User: The target is a bacterial cupin domain-containing protein: METKFYPQREMIFTKHPVFDNVKAAMFITSKEANMACVCLIEIAPGSETPIHKHEEQADSVFVVQGHGETYVNGSWQPIEPGDYLYIPVQGEHGTRNTGTEPLRLFVHHSPPLV

The starting antibody Fv, numbered sequentially along each of its heavy (HC) and light (LC) chains, is: VH: QVQLQESGPGLVKPSETLSLTCTVSGFRLKSSWLHWVRQAPGKGLEWLGVIYYRGTTKYNTPFTSRLTISVDTSKNQFSLKLSSVTAADTAVYYCAYMADFVLKHWGQGTLVTVSS VL: EIVLTQSPDFQSVTPKEKVTITCRASQSVEIFLHWYQQKPDQSPKLLIKHASQLHSGIPSRFSGSGSGTDFTLTINSLEAEDAATYYCQQRGNGRITFGQGTKLEIK

Predicted starting complex, target first:
């Protein structure tokens, strides 16, 4: 497998397979790698990824842009660019956009979710 | 381990309301994404709808006027009501729990017959 | 609505044969296509998720491939216990559809 390079101008966001009003740009899936899948997601203003959990994956999430709240350890916490979350297997999590611009997250699942 | 069990009457008369319950154990309702799927005898699988933990629902288009999916957090139960049933609604009804973005855990199913 | 069309509808098969089942989507579902096995009087059982990921506990003789609109489920060396109906499934726009099913019987 060669190194994958995704210039910003060439990124393609499509509808998220599960969450309404969420878009995703998939960089790496289980088709390319067996260790992790990697994407960007964008949550529209006033929208959210509802609270959910993964039975098999841990999540690594970095806030790239925008403002909102994240559900961690039983409560909602504010988030801003530069914030990081590690969500263990079975960890309940969700993110909502409380701002006026798209909320962009860099997301890594291990082992691959998709 | 997540376990799902459907229950309800096996026989319903035409024009009445079919009412089923899915009892759930092994997971927390806060992260519940529960679907209802049915299968007419000798036919394929047909998705009916989904309910999210906050009570938001989405129904398959043919059922939007007749279908209600709800949750009772005090009983760890999800309910399906399908009004104005006909013989075409005779099927095995399954509840299924979405995990890791896929319908991963299924109940055993319950047959509902619509007959006069 | 995204329609999933499976082929064949039915196949009579011999143990140890390689069996291939196809699923074609009416529009792209990317990799978000899943396969289920259903034995008589049983609920569906997840086999393959996200086109090619083998679900935990499923024998390695099962595999999935494809993306976009064309997908394949393969059983490399069929066993008698694999006699069942197989369904593909997608969840585009939060709405689920299933293929019509492929029934495998042992000859």

Model: All structures and binding changes here are computed predictions, not measurements.

User: LC R91 in CDR-L3 rests against target V18. Does the R91Q mutant outperform the starting design?

Model: No, they are predicted to bind alike. Glutamine only grazes target P17 and V18, suggesting that arginine's contact adds little. The start remains the working design.

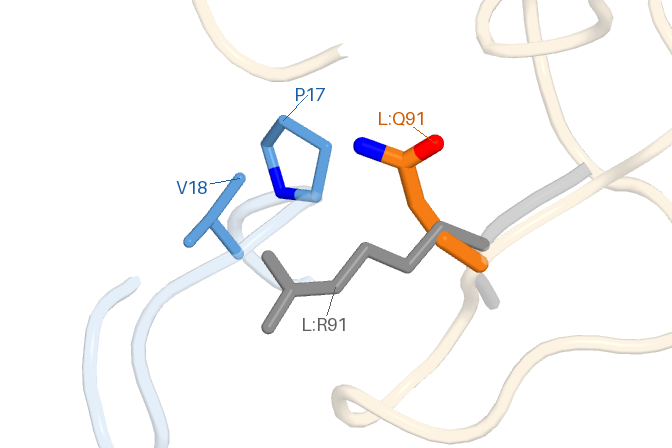
LC R91Q beside target P17 and V18, with the old side chain gray, the new one orange and target residues blue. Here and below, any dashes link polar atoms that lie close in one sampled model; the description keeps to bonds found in a majority of the models.

User: HC K30 brushes target E92, and HC R54 forms a salt bridge with target E48. Is it correct to say that K30R with R54L outperforms the working design?

Model: Incorrect; predicted binding is on par, so neither is kept. HC R30 skims target I51, Y71 and E92, while HC L54 has no stable partner. The salt bridge appears dispensable.

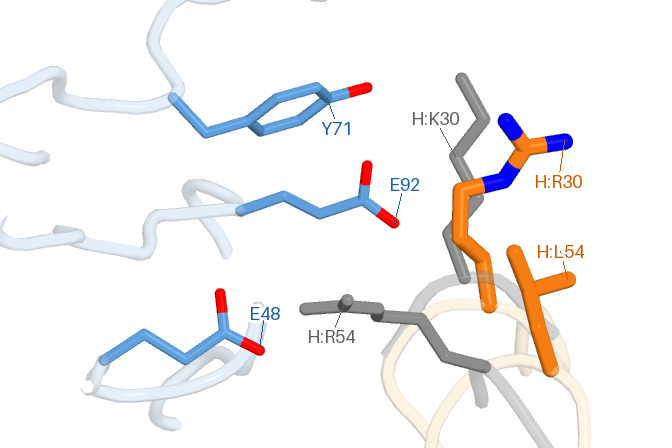
HC K30R and R54L with target E48, Y71 and E92.

User: HC F101 in CDR-H3 nestles among target H16, V18, F19, H54 and L113. Any binding penalty from F101W plus HC R54K at that salt bridge?

Model: None is predicted, and no bonus either, so both are dropped. Lysine loses the bridge. Tryptophan trades target F19 and H54 for P17 and V114, perhaps preserving similar nonpolar packing.

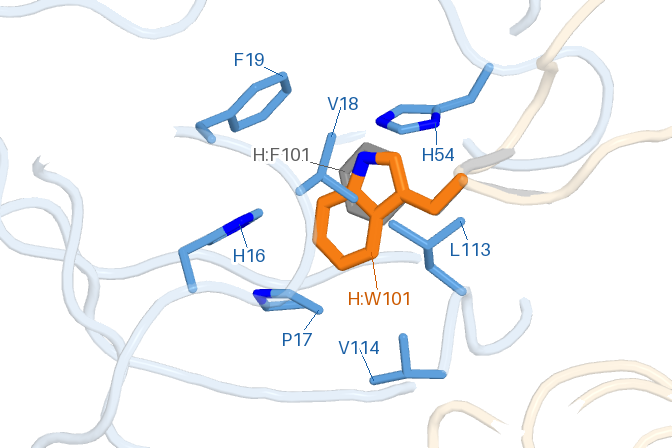
HC F101W among target H16 to F19, H54, L113 and V114.

User: LC E30 in CDR-L1 hydrogen-bonds to target T14. Would E30L be a step backward?

Model: Yes, predicted binding worsens greatly, and glutamate stays. Leucine cannot make that bond, but the mutant has no reliably modelled complex, so the cause is uncertain.

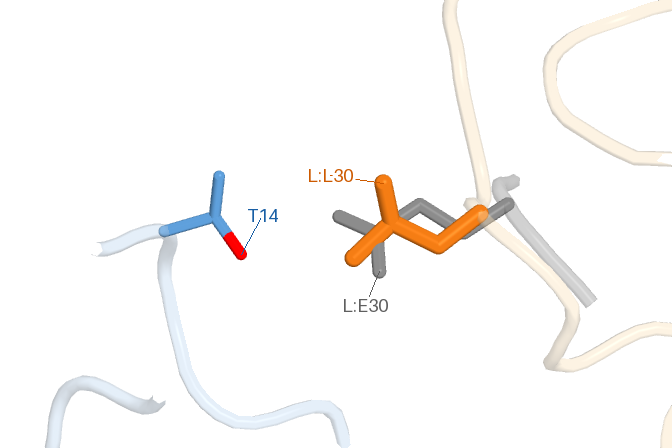
The LC E30L site and target T14.

User: HC H105 in CDR-H3 lies against target E55 and hydrogen-bonds to it. Does H105R outperform the working design?

Model: No, it is predicted to underperform by far and is discarded. No trustworthy pose emerges. Arginine's charge should suit glutamate, so its length may be the problem, though that is a guess.

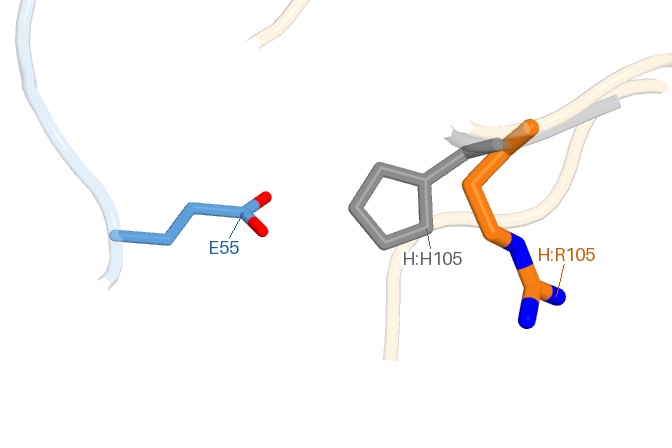
The HC H105R site and target E55.

User: LC G94 in CDR-L3 has no consistent target contact. Is it correct to say that G94Q outperforms the working design?

Model: Correct; it is predicted to bind better. Glutamine hydrogen-bonds to the backbone of target H16 and F19 and touches P17, V18 and D20. Its reach and polar tip probably secure this loop, although the HC R54 bridge disappears. G94Q joins the working design.

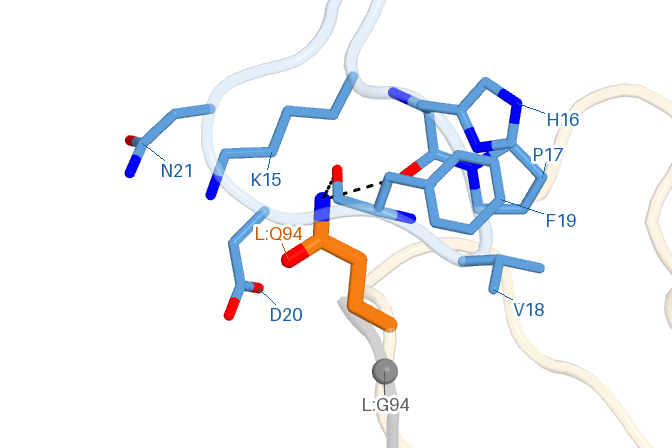
LC G94Q alongside target residues K15 to N21.

User: LC H50 in CDR-L2 hydrogen-bonds to the target L113 backbone and touches V114. Any binding penalty from H50S?

Model: None in the prediction, nor any bonus, so histidine stays. Serine still meets target V114, and LC K49 takes over the backbone bond while losing its salt bridge to target E56. That rearrangement may compensate.

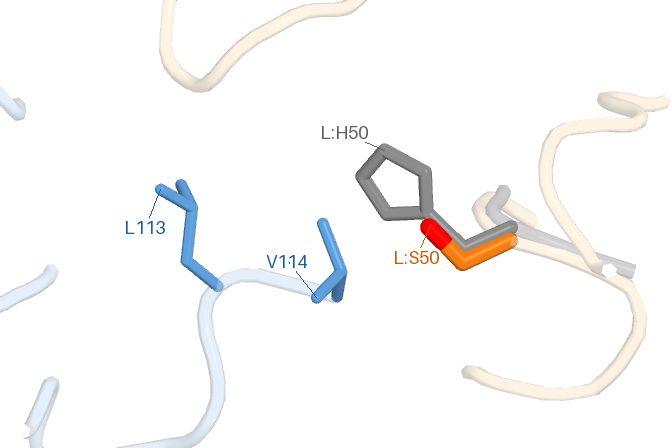
LC H50S with target L113 and V114.

User: Nearby LC S52 lacks a steady partner on the target. Would S52Y be a step backward?

Model: No, the prediction is more like standing still, and it is not adopted. Tyrosine leans on target K31, but touching a flexible lysine probably offers little.

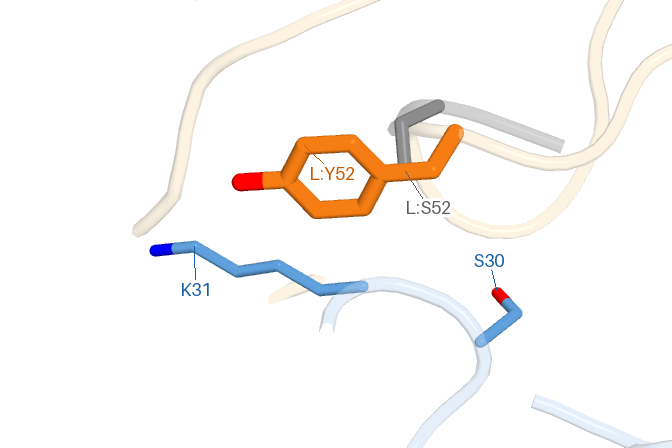
LC S52Y near target S30 and K31.

User: HC A99 in CDR-H3 sits against target E55. Does A99S outperform the working design?

Model: No, its predicted binding is weaker, so alanine stays. Serine keeps the contact and adds a hydrogen bond to target E55. That glutamate already has polar partners, so the bond may not repay the cost of stripping water from the hydroxyl.

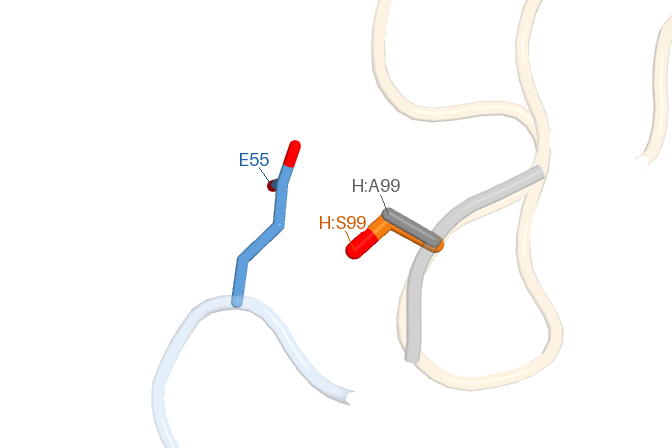
HC A99S beside target E55.

User: HC T56 in CDR-H2 makes no lasting target contact. Is it correct to say that T56K outperforms the working design?

Model: Correct, by a large predicted margin. Lysine forms a salt bridge with target D20, replacing the one from HC K58. HC Y52 also gains packing and a hydrogen bond there, and HC Y53 meets target F19, though LC E30 loses its bond to target T14. Fuller engagement of the aspartate likely explains the gain. T56K is carried forward with LC G94Q.

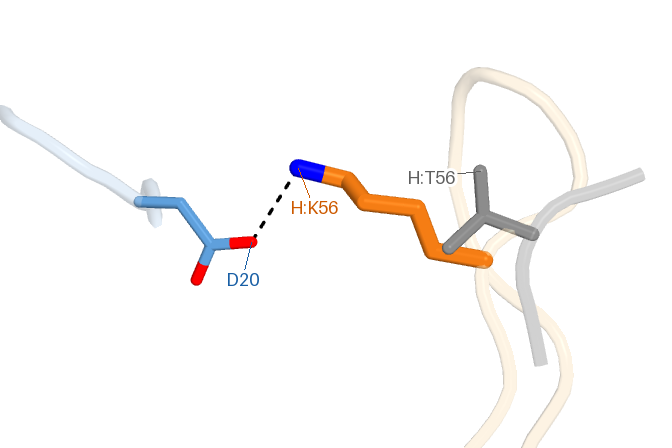
HC T56K and target D20, with the previous binder superimposed on the new pose.

User: LC R91 now hydrogen-bonds to the target P17 backbone, and HC F101 keeps its original contacts. Any binding penalty from HC F101Y with LC R91F?

Model: Yes, a large predicted penalty, so neither is kept. The tyrosine hydrogen-bonds to target H16 and the phenylalanine touches V18, but HC Y52 lets go of target D20. That loss or burial of the new hydroxyl could be responsible; neither substitution can be blamed alone.

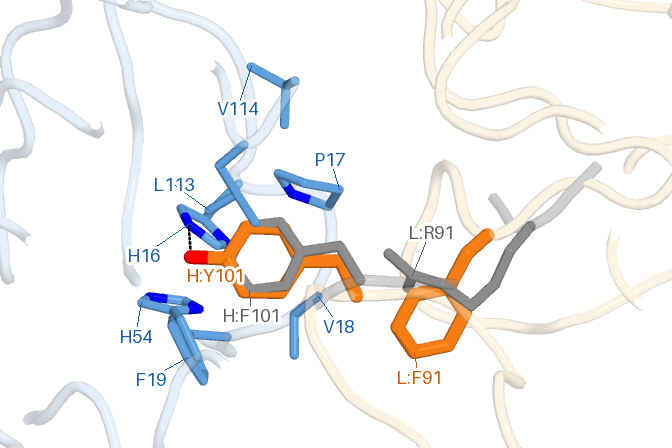
HC F101Y and LC R91F with target H16 to F19, H54, L113 and V114.

User: In CDR-L1, LC I31 touches target T29 and V114, and LC F32 touches target P17 and V114. Would I31V with F32L be a step backward?

Model: No, modelled binding stands about still, and the working design is unchanged. Valine shifts to target K31, while leucine keeps both of phenylalanine's partners, suggesting that a ring is unnecessary there.

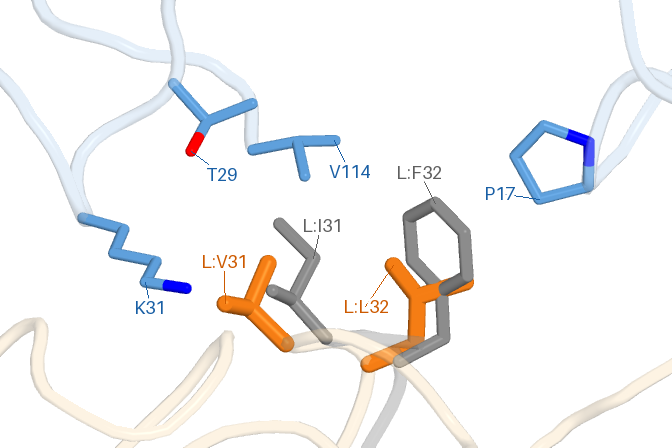
LC I31V and F32L with target P17, T29, K31 and V114.

User: Does LC R91W, replacing the arginine bonded to the target P17 backbone, outperform the working design?

Model: No, it is predicted to bind far worse and is set aside. Tryptophan keeps that bond and touches target V18, yet HC Y52 again leaves target D20, and HC Y53 leaves target F19. The bulky double ring may shift how this loop sits against CDR-H2.

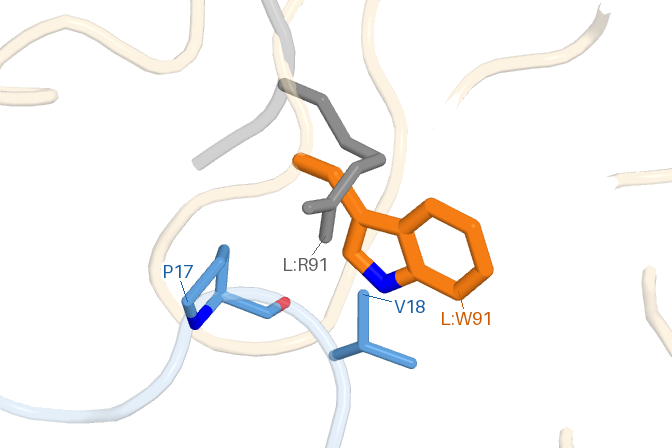
LC R91W beside target P17 and V18.

User: HC Y53 contacts target F19 and P50 and hydrogen-bonds to the D20 backbone, while LC S52 grazes target S30. Is it correct to say that HC Y53L with LC S52G outperforms the working design?

Model: Incorrect; predicted binding is much weaker, and both are rejected. Leucine lies against target E48 and P50 without the backbone bond, glycine makes no stable contact, and HC Y52 stops packing against target D20. Losing the tyrosine is a plausible cause, but glycine could also loosen CDR-L2.

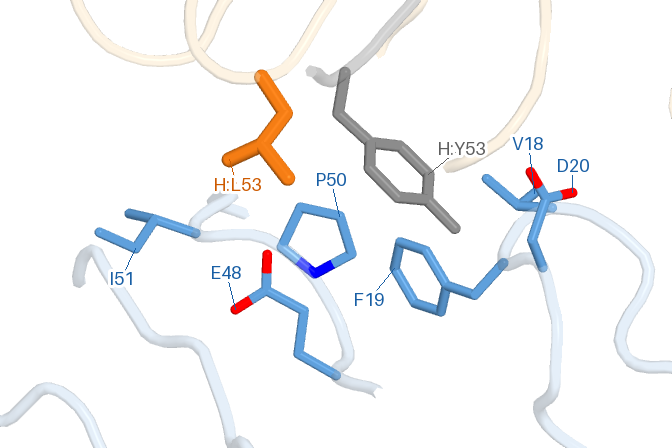
HC Y53L with target V18, F19, D20, E48, P50 and I51.

User: Any binding penalty from LC I31H, where isoleucine meets target T29 and V114?

Model: None is expected, and no bonus, so isoleucine stays. Histidine keeps both contacts and adds target K31, which loses its hydrogen bond to LC S67. These changes may cancel.

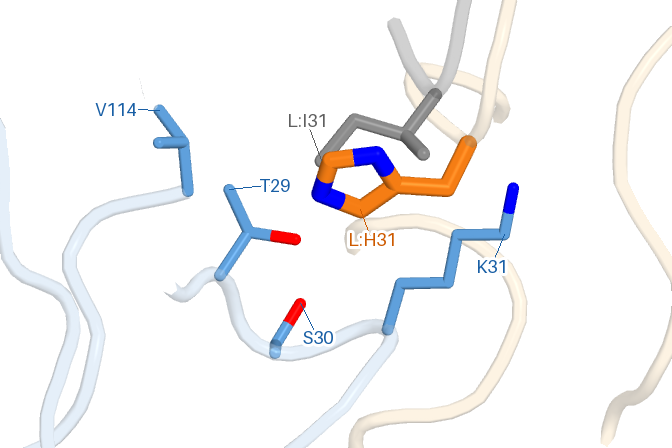
LC I31H with target T29, S30, K31 and V114.

User: LC F32 rests on target P17 and V114, and LC R91 bonds to the target P17 backbone. Would F32M with R91Y be a step backward?

Model: No, a predicted step forward, and both are kept. Methionine touches target P17, and tyrosine covers target V18. HC F101 trades target H54 for V114, and HC R28 gains a salt bridge to target E92. Flexible methionine may make room for the tyrosine, but their contributions cannot be separated.

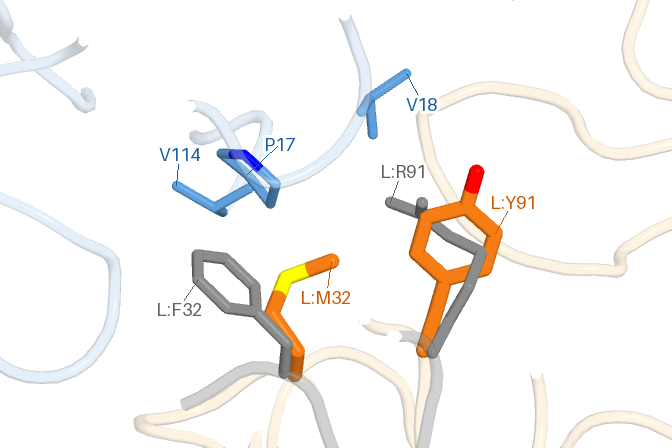
LC F32M and R91Y with target P17, V18 and V114.

User: Which design ranks highest overall?

Model: The one carrying HC T56K with LC F32M, R91Y and G94Q. It is predicted to bind far better than the start, and its interface is modelled with confidence.

Its sequence is: VH: QVQLQESGPGLVKPSETLSLTCTVSGFRLKSSWLHWVRQAPGKGLEWLGVIYYRGKTKYNTPFTSRLTISVDTSKNQFSLKLSSVTAADTAVYYCAYMADFVLKHWGQGTLVTVSS VL: EIVLTQSPDFQSVTPKEKVTITCRASQSVEIMLHWYQQKPDQSPKLLIKHASQLHSGIPSRFSGSGSGTDFTLTINSLEAEDAATYYCQQYGNQRITFGQGTKLEIK

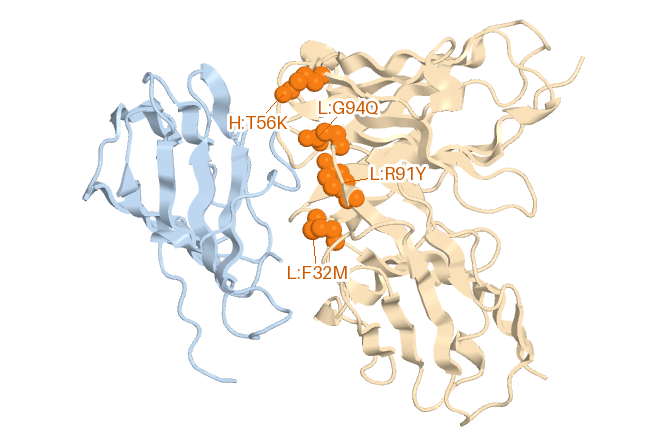
The whole final complex, with the target pale blue, the binder pale orange and side chains that differ from the start as orange spheres.

User: What does this target want from a binder?

Model: The predictions favor surrounding the target loop from K15 to D20. Target D20 takes a positive charge from HC K56 and hydrogen bonds from HC Y52, HC Y53 and LC Q94. The nonpolar stretch of target P17 to F19 suits aromatic or hydrophobic side chains: HC W33, HC F101, LC M32 and LC Y91.

Acidic target E55 and E56 are met by HC K104 and LC K49, with histidine favored over arginine at HC 105 and alanine over serine at HC 99. HC 54, LC 31 and LC 50 appear more tolerant.

The predictions argue against LC E30L and LC R91W, and against the pairs HC F101Y with LC R91F and HC Y53L with LC S52G. Added contacts alone do not ensure better predicted binding, especially when those around target D20 are lost.